Mutating an antibody Fv against a Clostridium DUF4911 protein

The target was a DUF4911 domain-containing protein from Clostridium.

Target sequence: MSEYRLDIPGNINLSDYSSIHDYMGIISQNDRFTITSRMKNSEEMKILCEMLENNSFTIVTQGDTQNGEYYITSQKER

Starting Fv: VH: QVQLVQSGAEVKKPGASVKVSCKASGYTFTGYYMHWVRQAPGQGLEWVGWILVRVDKPFYAQKFRGRVTMTRDTSISTAYMELSRLRSDDTAVYYCARGETVLGGYIMPYWGRGTLVTVSS VL: QAVLTQPPSVSGAPGQRVTISCTGSSSNIGAGYYVHWYQQLPGTAPKLLIYGNSNRPSGVPDRFSGSKSGTSASLAITGLQAEDEADYYCQSEDNSLKAYVFGGGTQLTVL

Predicted complex (target, then binder):
Amino acid sequence: MSEYRLDIPGNINLSDYSSIHDYMGIISQNDRFTITSRMKNSEEMKILCEMLENNSFTIVTQGDTQNGEYYITSQKER
Amino acid sequence: QVQLVQSGAEVKKPGASVKVSCKASGYTFTGYYMHWVRQAPGQGLEWVGWILVRVDKPFYAQKFRGRVTMTRDTSISTAYMELSRLRSDDTAVYYCARGETVLGGYIMPYWGRGTLVTVSS
Amino acid sequence: QAVLTQPPSVSGAPGQRVTISCTGSSSNIGAGYYVHWYQQLPGTAPKLLIYGNSNRPSGVPDRFSGSKSGTSASLAITGLQAEDEADYYCQSEDNSLKAYVFGGGTQLTVL
Repeated sequence: MSEYRLDIPGNINLSDYSSIHDYMGIISQNDRFTITSRMKNSEEMKILCEMLENNSFTIVTQGDTQNGEYYITSQKER
Repeated sequence: QVQLVQSGAEVKKPGASVKVSCKASGYTFTGYYMHWVRQAPGQGLEWVGWILVRVDKPFYAQKFRGRVTMTRDTSISTAYMELSRLRSDDTAVYYCARGETVLGGYIMPYWGRGTLVTVSS
Repeated sequence: QAVLTQPPSVSGAPGQRVTISCTGSSSNIGAGYYVHWYQQLPGTAPKLLIYGNSNRPSGVPDRFSGSKSGTSASLAITGLQAEDEADYYCQSEDNSLKAYVFGGGTQLTVL
């Protein structure tokens, strides 16, 4: 199983959602996808979780990093 | 070859809605994004919004939020833009354009020919 | 009013060089976002001319070039030809507006 990571420095901008979209297109069943950015308790975090969950990903874990950022790790279910 | 074929011209009254279609061919529809850009007569280009096709997630310029809806139907490779509560200053050519990521940014290399929407009383 | 500022018009004689400026702010070009340029011939859809500040797509002549510095960008056209008569738009991303943004457009006249 592969693990994919996308580290977005700072806040998510409009073009970062296109990068997330592109990763979601290449991730296979049972692979993991981790996104890191300054999205803690923000509208961006809600948008990202909705995008993942509506497209067959399940949120596996999430939390703060030591850099003051937030990560979301999801797994493609099918 | 990549093609974006848009629906025909529309004439609408103020207060009505219009739905413009953009049928894509020659590429994998879900691998890209679809922008909508408008141009009023004699004016410049104005970004209306885009839809991330695979994940069915649209984003709209602030000016159009609440009046525009962007959707797609992946079974027929078609994107849609619907603009409601039309007013005369919505008169414009509405373009769809395929968005993609390259090394060097986020570009719109392929455009439809445009759909003229005229709003007049 | 366009987010990116371009001169409304520029002109030049055949064979000359012209430049078209694109002035942004710290929320777009100054934040490090790329600048792209589109050419629009009369009655046609825009065509991608320059991307990523300075890259030419296949089929675009090398007499078109782009650059970016600080909060501004520039499109240069050398060896002007009559067929270059068109409208030119710069385009970038704006982090404050969370939107893609265009310049107001520049009408190039070849005299």

The structures here were computed rather than measured, so every effect on binding is a prediction.

The first trial was H:F59->L in CDR-H2 (H: and L: mark the Fv's heavy and light chains, each numbered sequentially, and unprefixed residues are the target's). The phenylalanine had rested against L14 and Y17 on a target helix. Computed binding went down sharply, and the Fv could no longer be placed reliably. Leucine is also hydrophobic, so the site probably needed the reach or flat face of the ring.

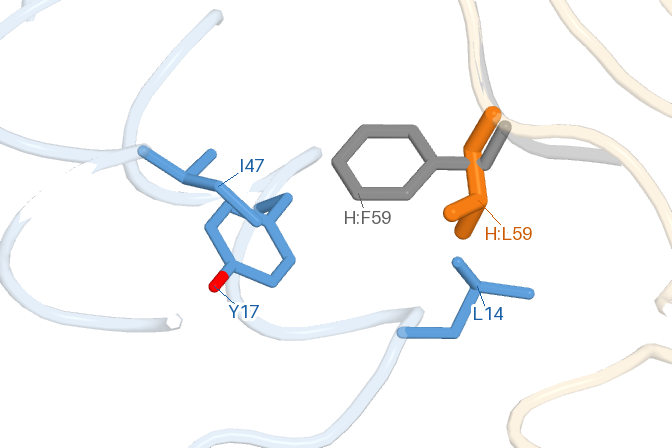
H:F59->L overlaid on the starting pose near L14, Y17 and I47, with the old side chain gray, the new one orange and target residues blue. Each close-up shows one of several predicted models, with close polar atoms joined by dashes; only those that persist from model to model count as bonds in the text.

Trial 2 combined H:R54->F/H:Y106->L. The CDR-H2 arginine had lain against H21 and G25, with a backbone hydrogen bond to H21. The CDR-H3 tyrosine had touched S15 and S18 and hydrogen-bonded to S19 and the S15 backbone. The pair was computed to be strongly unfavorable. No dependable complex emerged, leaving it unclear which hydrophobic replacement was responsible.

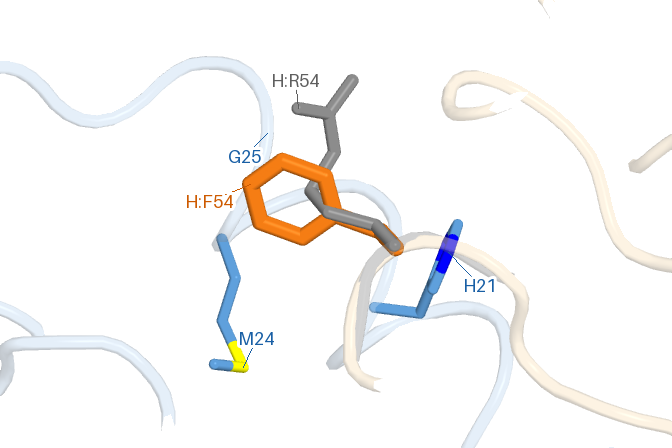
H:R54->F overlaid on the starting pose, beside target H21, M24 and G25.

In trial 3, H:Y33->R/H:Y106->T replaced that same CDR-H3 tyrosine along with one in CDR-H1, which had contacted S18, H21 and D22 and hydrogen-bonded to D22. The modelled interface deteriorated badly. An arginine might in principle pair with D22, but the binding mode was too uncertain to show such a salt bridge or to separate the two mutations.

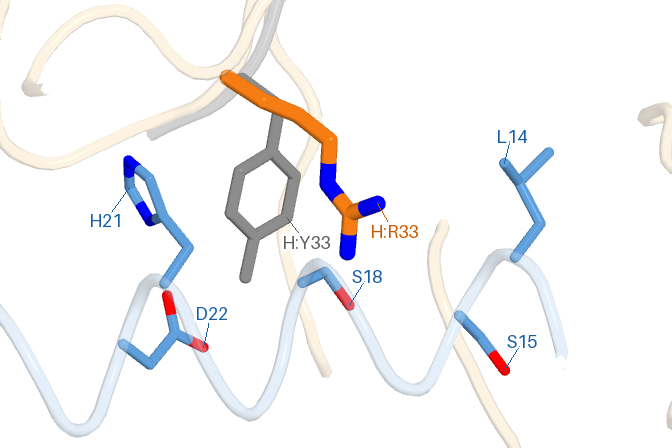
H:Y33->R overlaid on the starting pose, near target S18, H21 and D22.

Trial 4 was H:F59->Y/L:Y33->L. It added a hydroxyl to the ring beside L14 and Y17, and removed a CDR-L1 tyrosine that had both touched and hydrogen-bonded to N13. This was predicted to be highly deleterious, with no convincing placement on the target. Burying a hydroxyl or losing the N13 bond could each have been costly.

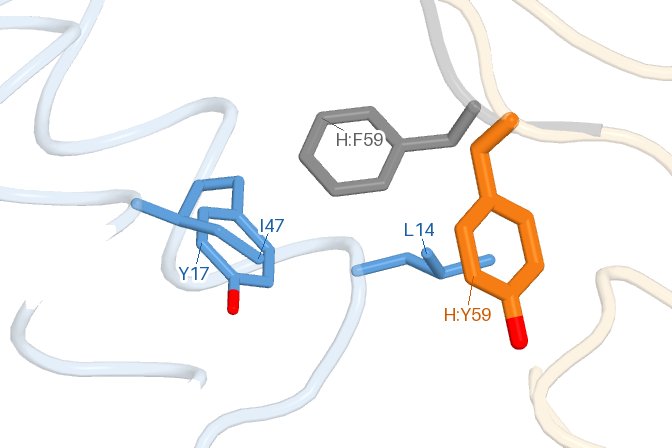
H:F59->Y with target L14, Y17 and I47.

Next came L:Y33->L/L:E93->L in trial 5. While the tyrosine had held N13, the CDR-L3 glutamate had hydrogen-bonded to the backbone of L14 and S15 and to the S15 side chain. Computed binding fell steeply, and the model settled on no clear pose. A carboxylate suits the exposed backbone NH groups at the start of a helix, and leucine cannot bond to them, which may explain part of the loss.

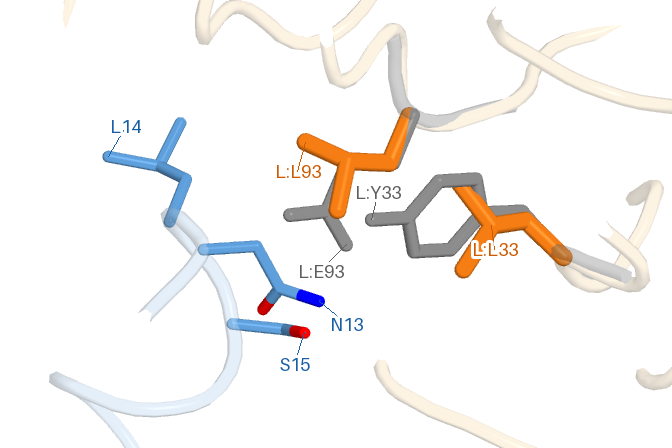
L:Y33->L/L:E93->L overlaid on the starting pose, by target N13, L14 and S15.

Trial 6, H:L52->Y/L:E93->N, shortened and neutralized that glutamate while enlarging a CDR-H2 leucine that had sat against Y17 and H21. The combination was predicted to diminish binding greatly. With no trustworthy geometry to inspect, crowding by the tyrosine and insufficient reach by the asparagine were only possibilities.

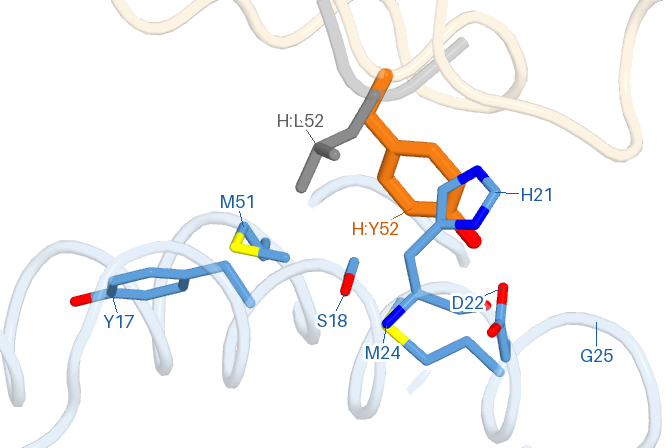
H:L52->Y overlaid on the starting pose, among target residues including Y17, H21, M24 and M51.

Trial 7 made the single mutation H:Y33->A, still on the starting Fv, removing the ring that had met S18, H21 and D22 and its hydrogen bond to D22. The modelled interface improved, and this became the current lead. The alanine only grazed H21, but H:L52 and H:V55 now reached M51, and H:T101 gained a hydrogen bond to S18. Meanwhile H:Y106 lost its S15 packing and S19 bond, and L:E93 its bond to the S15 backbone. Removing bulk seemingly let the Fv settle differently, with CDR-H2 closer to the hydrophobic M51.

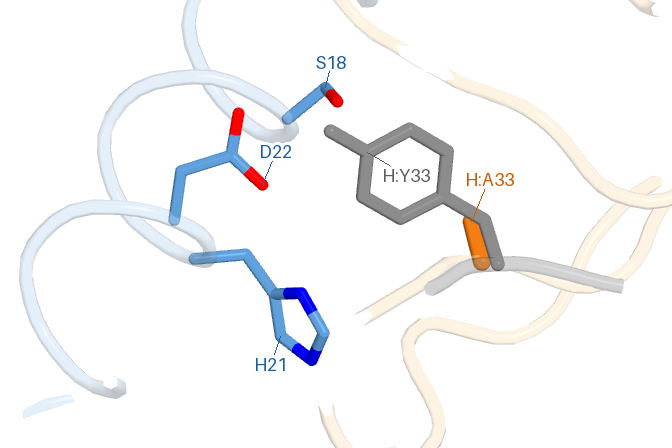
H:Y33->A with target S18, H21 and D22.

On that background, trial 8 introduced H:T30->D/H:K57->H. Both old residues had been marginal, the CDR-H1 threonine brushing H21 and the CDR-H2 lysine brushing I47 and M51. The pair was predicted to be neutral and was not kept. The aspartate stayed peripheral, whereas the histidine packed against I47 and M51 and hydrogen-bonded to E50. H:V55 lost contact with M24, perhaps offsetting those gains.

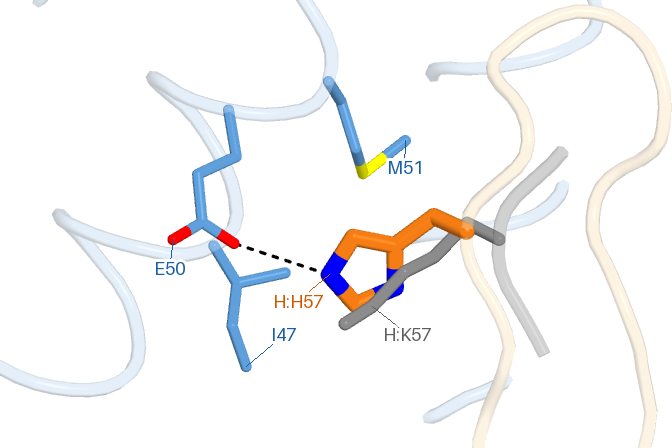
H:K57->H beside target I47, E50 and M51.

Trial 9 tested L:Y100->Q alone. In the current lead, this CDR-L3 tyrosine leaned on L14 and hydrogen-bonded to S15. Computed binding went down by a wide margin. Glutamine scarcely reached L14, and new contacts from H:T101 to S19 and from L:E93 to the S15 backbone did not compensate. A flexible polar side chain was apparently a poor substitute for an aromatic surface against that leucine.

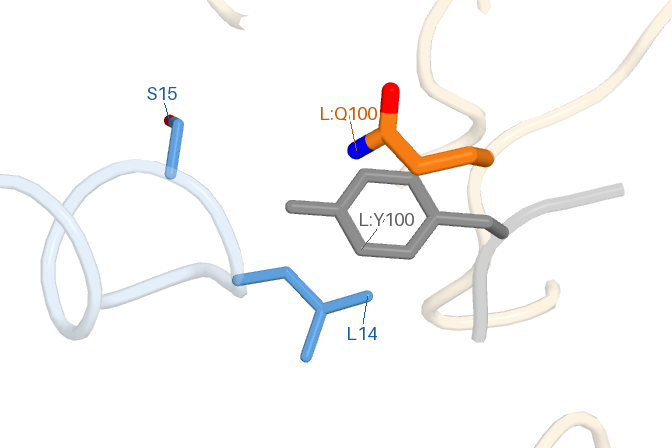
L:Y100->Q next to target L14 and S15.

Trial 10 paired H:Y106->L/L:A99->V. By then the tyrosine packed only against S18, and the CDR-L3 alanine lay at the fringe of L14. Predicted binding was essentially unchanged, so the current lead stood. The new leucine touched L14, S15 and S18, while the valine added little. However, H:F59 lost L14 and L:Y100 lost its bond to S15, suggesting that contacts had merely been traded.

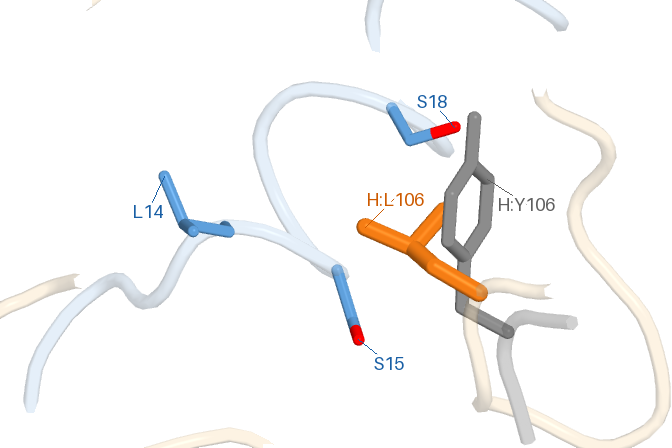
H:Y106->L with target L14, S15 and S18.

In trial 11, H:Y32->F/H:F59->P altered a CDR-H1 tyrosine that hardly met H21 and the phenylalanine that now spanned L14, Y17 and I47. The result was computed to be very unfavorable, and the pose became unreliable. Proline seemed the likelier cause, since it removes the ring and constrains the backbone, although it was not tested alone.

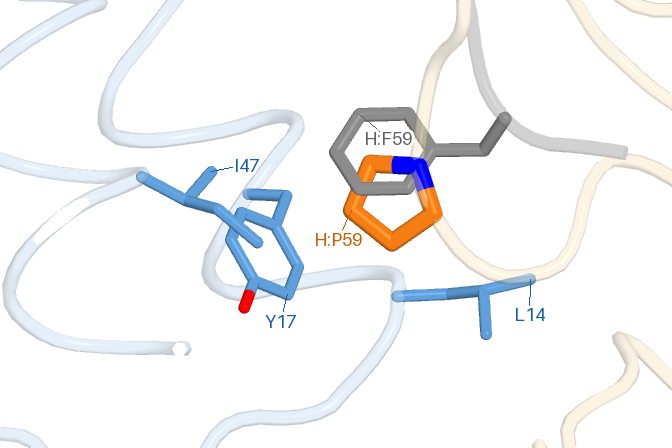
H:F59->P near target L14, Y17 and I47.

Trial 12 was H:T101->Y/L:A99->S. The CDR-H3 threonine had hydrogen-bonded to S18 and D22, while the alanine had only skimmed L14. Here the modelled interface deteriorated severely, leaving no well-defined complex. A large ring may have fitted poorly where a short hydroxyl side chain had met the helix, but the serine could also have contributed.

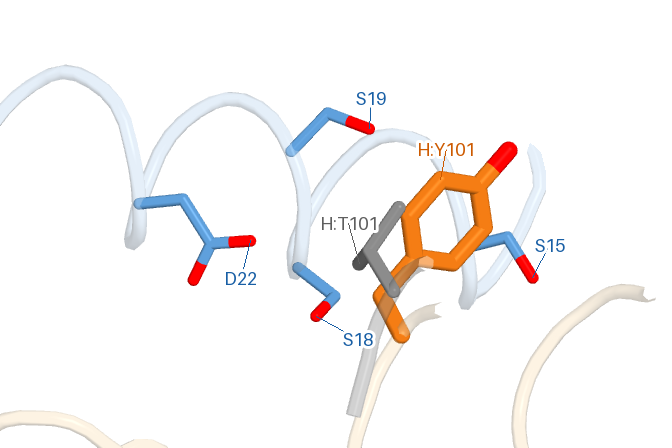
H:T101->Y with target S15, S18, S19 and D22.

Trial 13 changed two light-chain tyrosines, L:Y33->N/L:Y100->F. The first had rested on N13, and the second had covered L14 and bonded to S15. The pair was predicted to boost binding and became the current lead. The asparagine made no lasting target contact, and the phenylalanine packed against L14 and S15. H:Y106 regained its S15 packing and L:E93 its S15 backbone bond, while H:L52 and H:V55 left M51 and H:T101 lost its bond to D22. Together with the glutamine result, this suggested that the ring at L:100 mattered more than the hydroxyl, though neither mutation could be credited separately.

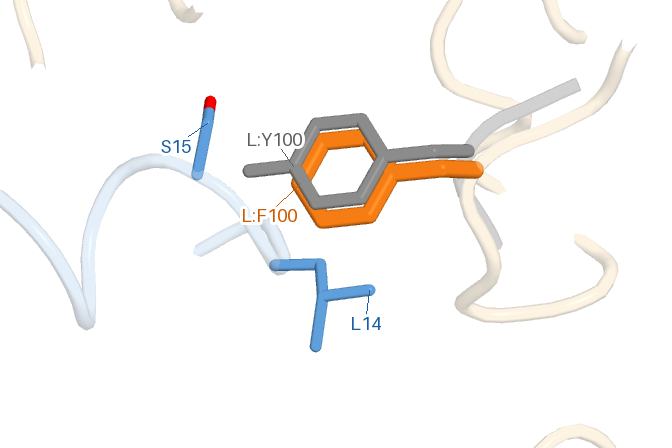
L:Y100->F beside target L14 and S15.

Trial 14 trimmed CDR-H3 with H:L103->G/H:Y106->S. The leucine had made no consistent contact with the target, and the tyrosine had lain against S15 and S18. Computed binding went up, and both mutations were carried forward. Neither new residue engaged the target steadily. Instead, H:R54 picked up M24, H:V55 picked up M51 and H:K57 picked up I47, while L:F100 lost S15. A slimmer CDR-H3 may have allowed CDR-H2 to seat more closely on these hydrophobic residues.

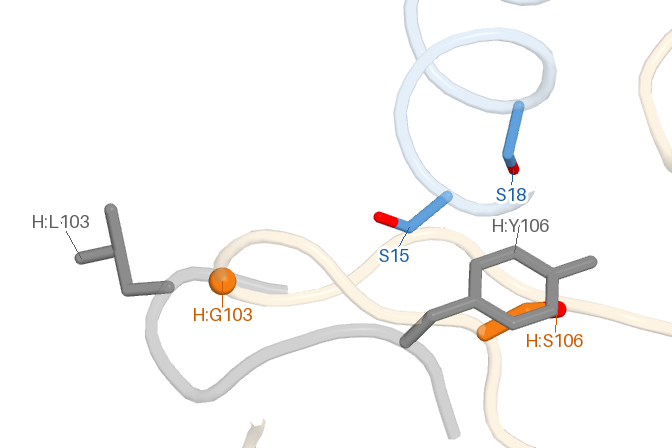
H:L103->G/H:Y106->S with target S15 and S18.

Trial 15, H:A33->Y/H:V102->K, restored the original tyrosine where alanine had just grazed H21, and put a charge at a CDR-H3 position with no stable target contact. The modelled interface was about as good as before, and the current lead was retained. The tyrosine recovered S18, H21 and its D22 hydrogen bond, and the lysine found no steady partner. H:L52 gained S18 and L:N95 bonded to N13, but H:V53 lost a backbone bond to H21, H:R54 lost M24 and H:V55 lost M51. As in trial 7, the ring's own contacts appeared to compete with those of CDR-H2.

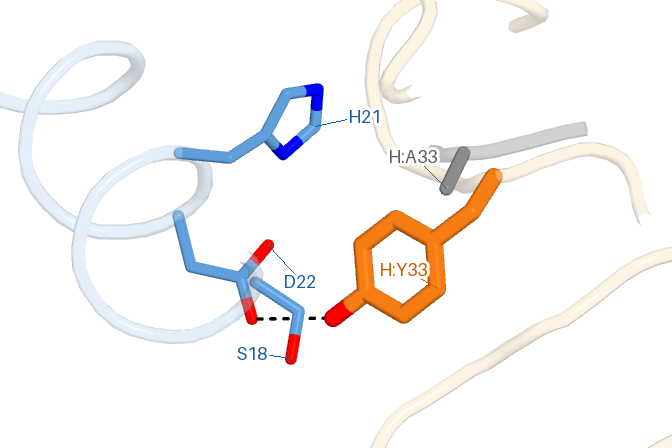
H:A33->Y near target S18, H21 and D22.

Trial 16 was H:L52->M/H:T101->Y. The leucine had contacted Y17 and H21, and in the current lead the threonine hydrogen-bonded to both S18 and D22. This pair was computed to be unfavorable and was dropped. Methionine kept only H21, and tyrosine packed along S15, S18 and S19 without either hydrogen bond. New contacts linked H:R54 to N55, the H:S106 backbone to S15 and L:E93 to N13, but H:V55 lost H21 and M24, and L:N95 lost N13. Both trials containing H:T101->Y had lowered predicted binding, consistent with a preference for threonine, though each included another mutation.

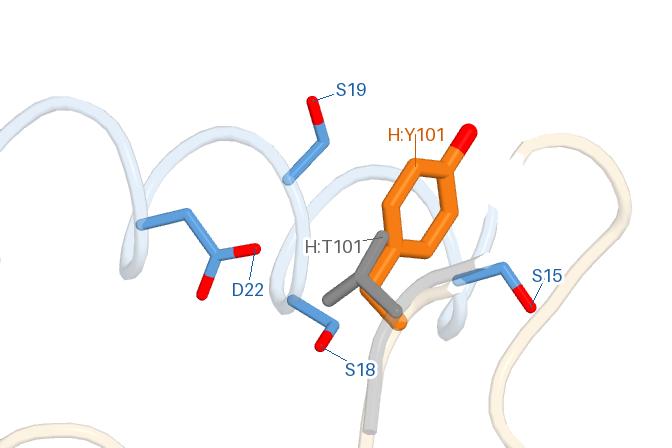
H:T101->Y alongside target S15, S18, S19 and D22.

The best design overall came from trial 14 and carried H:Y33->A/H:L103->G/H:Y106->S/L:Y33->N/L:Y100->F. Its predicted binding was far better than that of the starting Fv, and its interface was modelled with confidence.

Final Fv: VH: QVQLVQSGAEVKKPGASVKVSCKASGYTFTGYAMHWVRQAPGQGLEWVGWILVRVDKPFYAQKFRGRVTMTRDTSISTAYMELSRLRSDDTAVYYCARGETVGGGSIMPYWGRGTLVTVSS VL: QAVLTQPPSVSGAPGQRVTISCTGSSSNIGAGNYVHWYQQLPGTAPKLLIYGNSNRPSGVPDRFSGSKSGTSASLAITGLQAEDEADYYCQSEDNSLKAFVFGGGTQLTVL

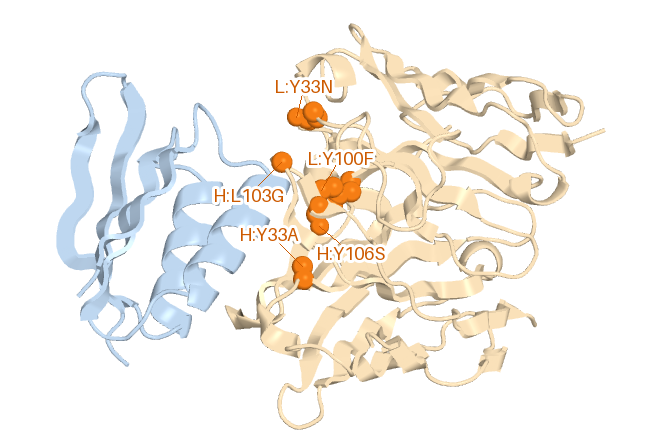
The whole final complex, with the target pale blue, the Fv pale orange and side chains that differ from the start as orange spheres.

Taken together, the predictions favored aromatic cover for target L14, supplied by H:W47, H:W50, H:F59 and L:F100. They also favored a closely seated CDR-H2, with aliphatic H:L52 on Y17 and H21, backbone hydrogen bonds from H:V53 and H:R54 to H21, and H:R54, H:V55 and H:K57 spread over M24, I47 and M51. The main polar anchors were a glutamate at L:93 for the L14 and S15 backbone and a small hydroxyl side chain at H:101 for S18 and D22. The final model also had a salt bridge from L:K98 to E44, which no trial probed.

Around that core, the predictions favored small residues at H:33 and, as a pair, at H:103 and H:106, although tyrosine at H:33 was tolerated alongside H:V102->K. Extra direct contacts did not reliably raise computed binding. The clearest things to avoid were replacing H:F59 and giving up the ring at L:100. On the less direct evidence of paired mutations, the predictions also argued against replacing L:E93 or H:L52, or putting a bulky ring at H:101.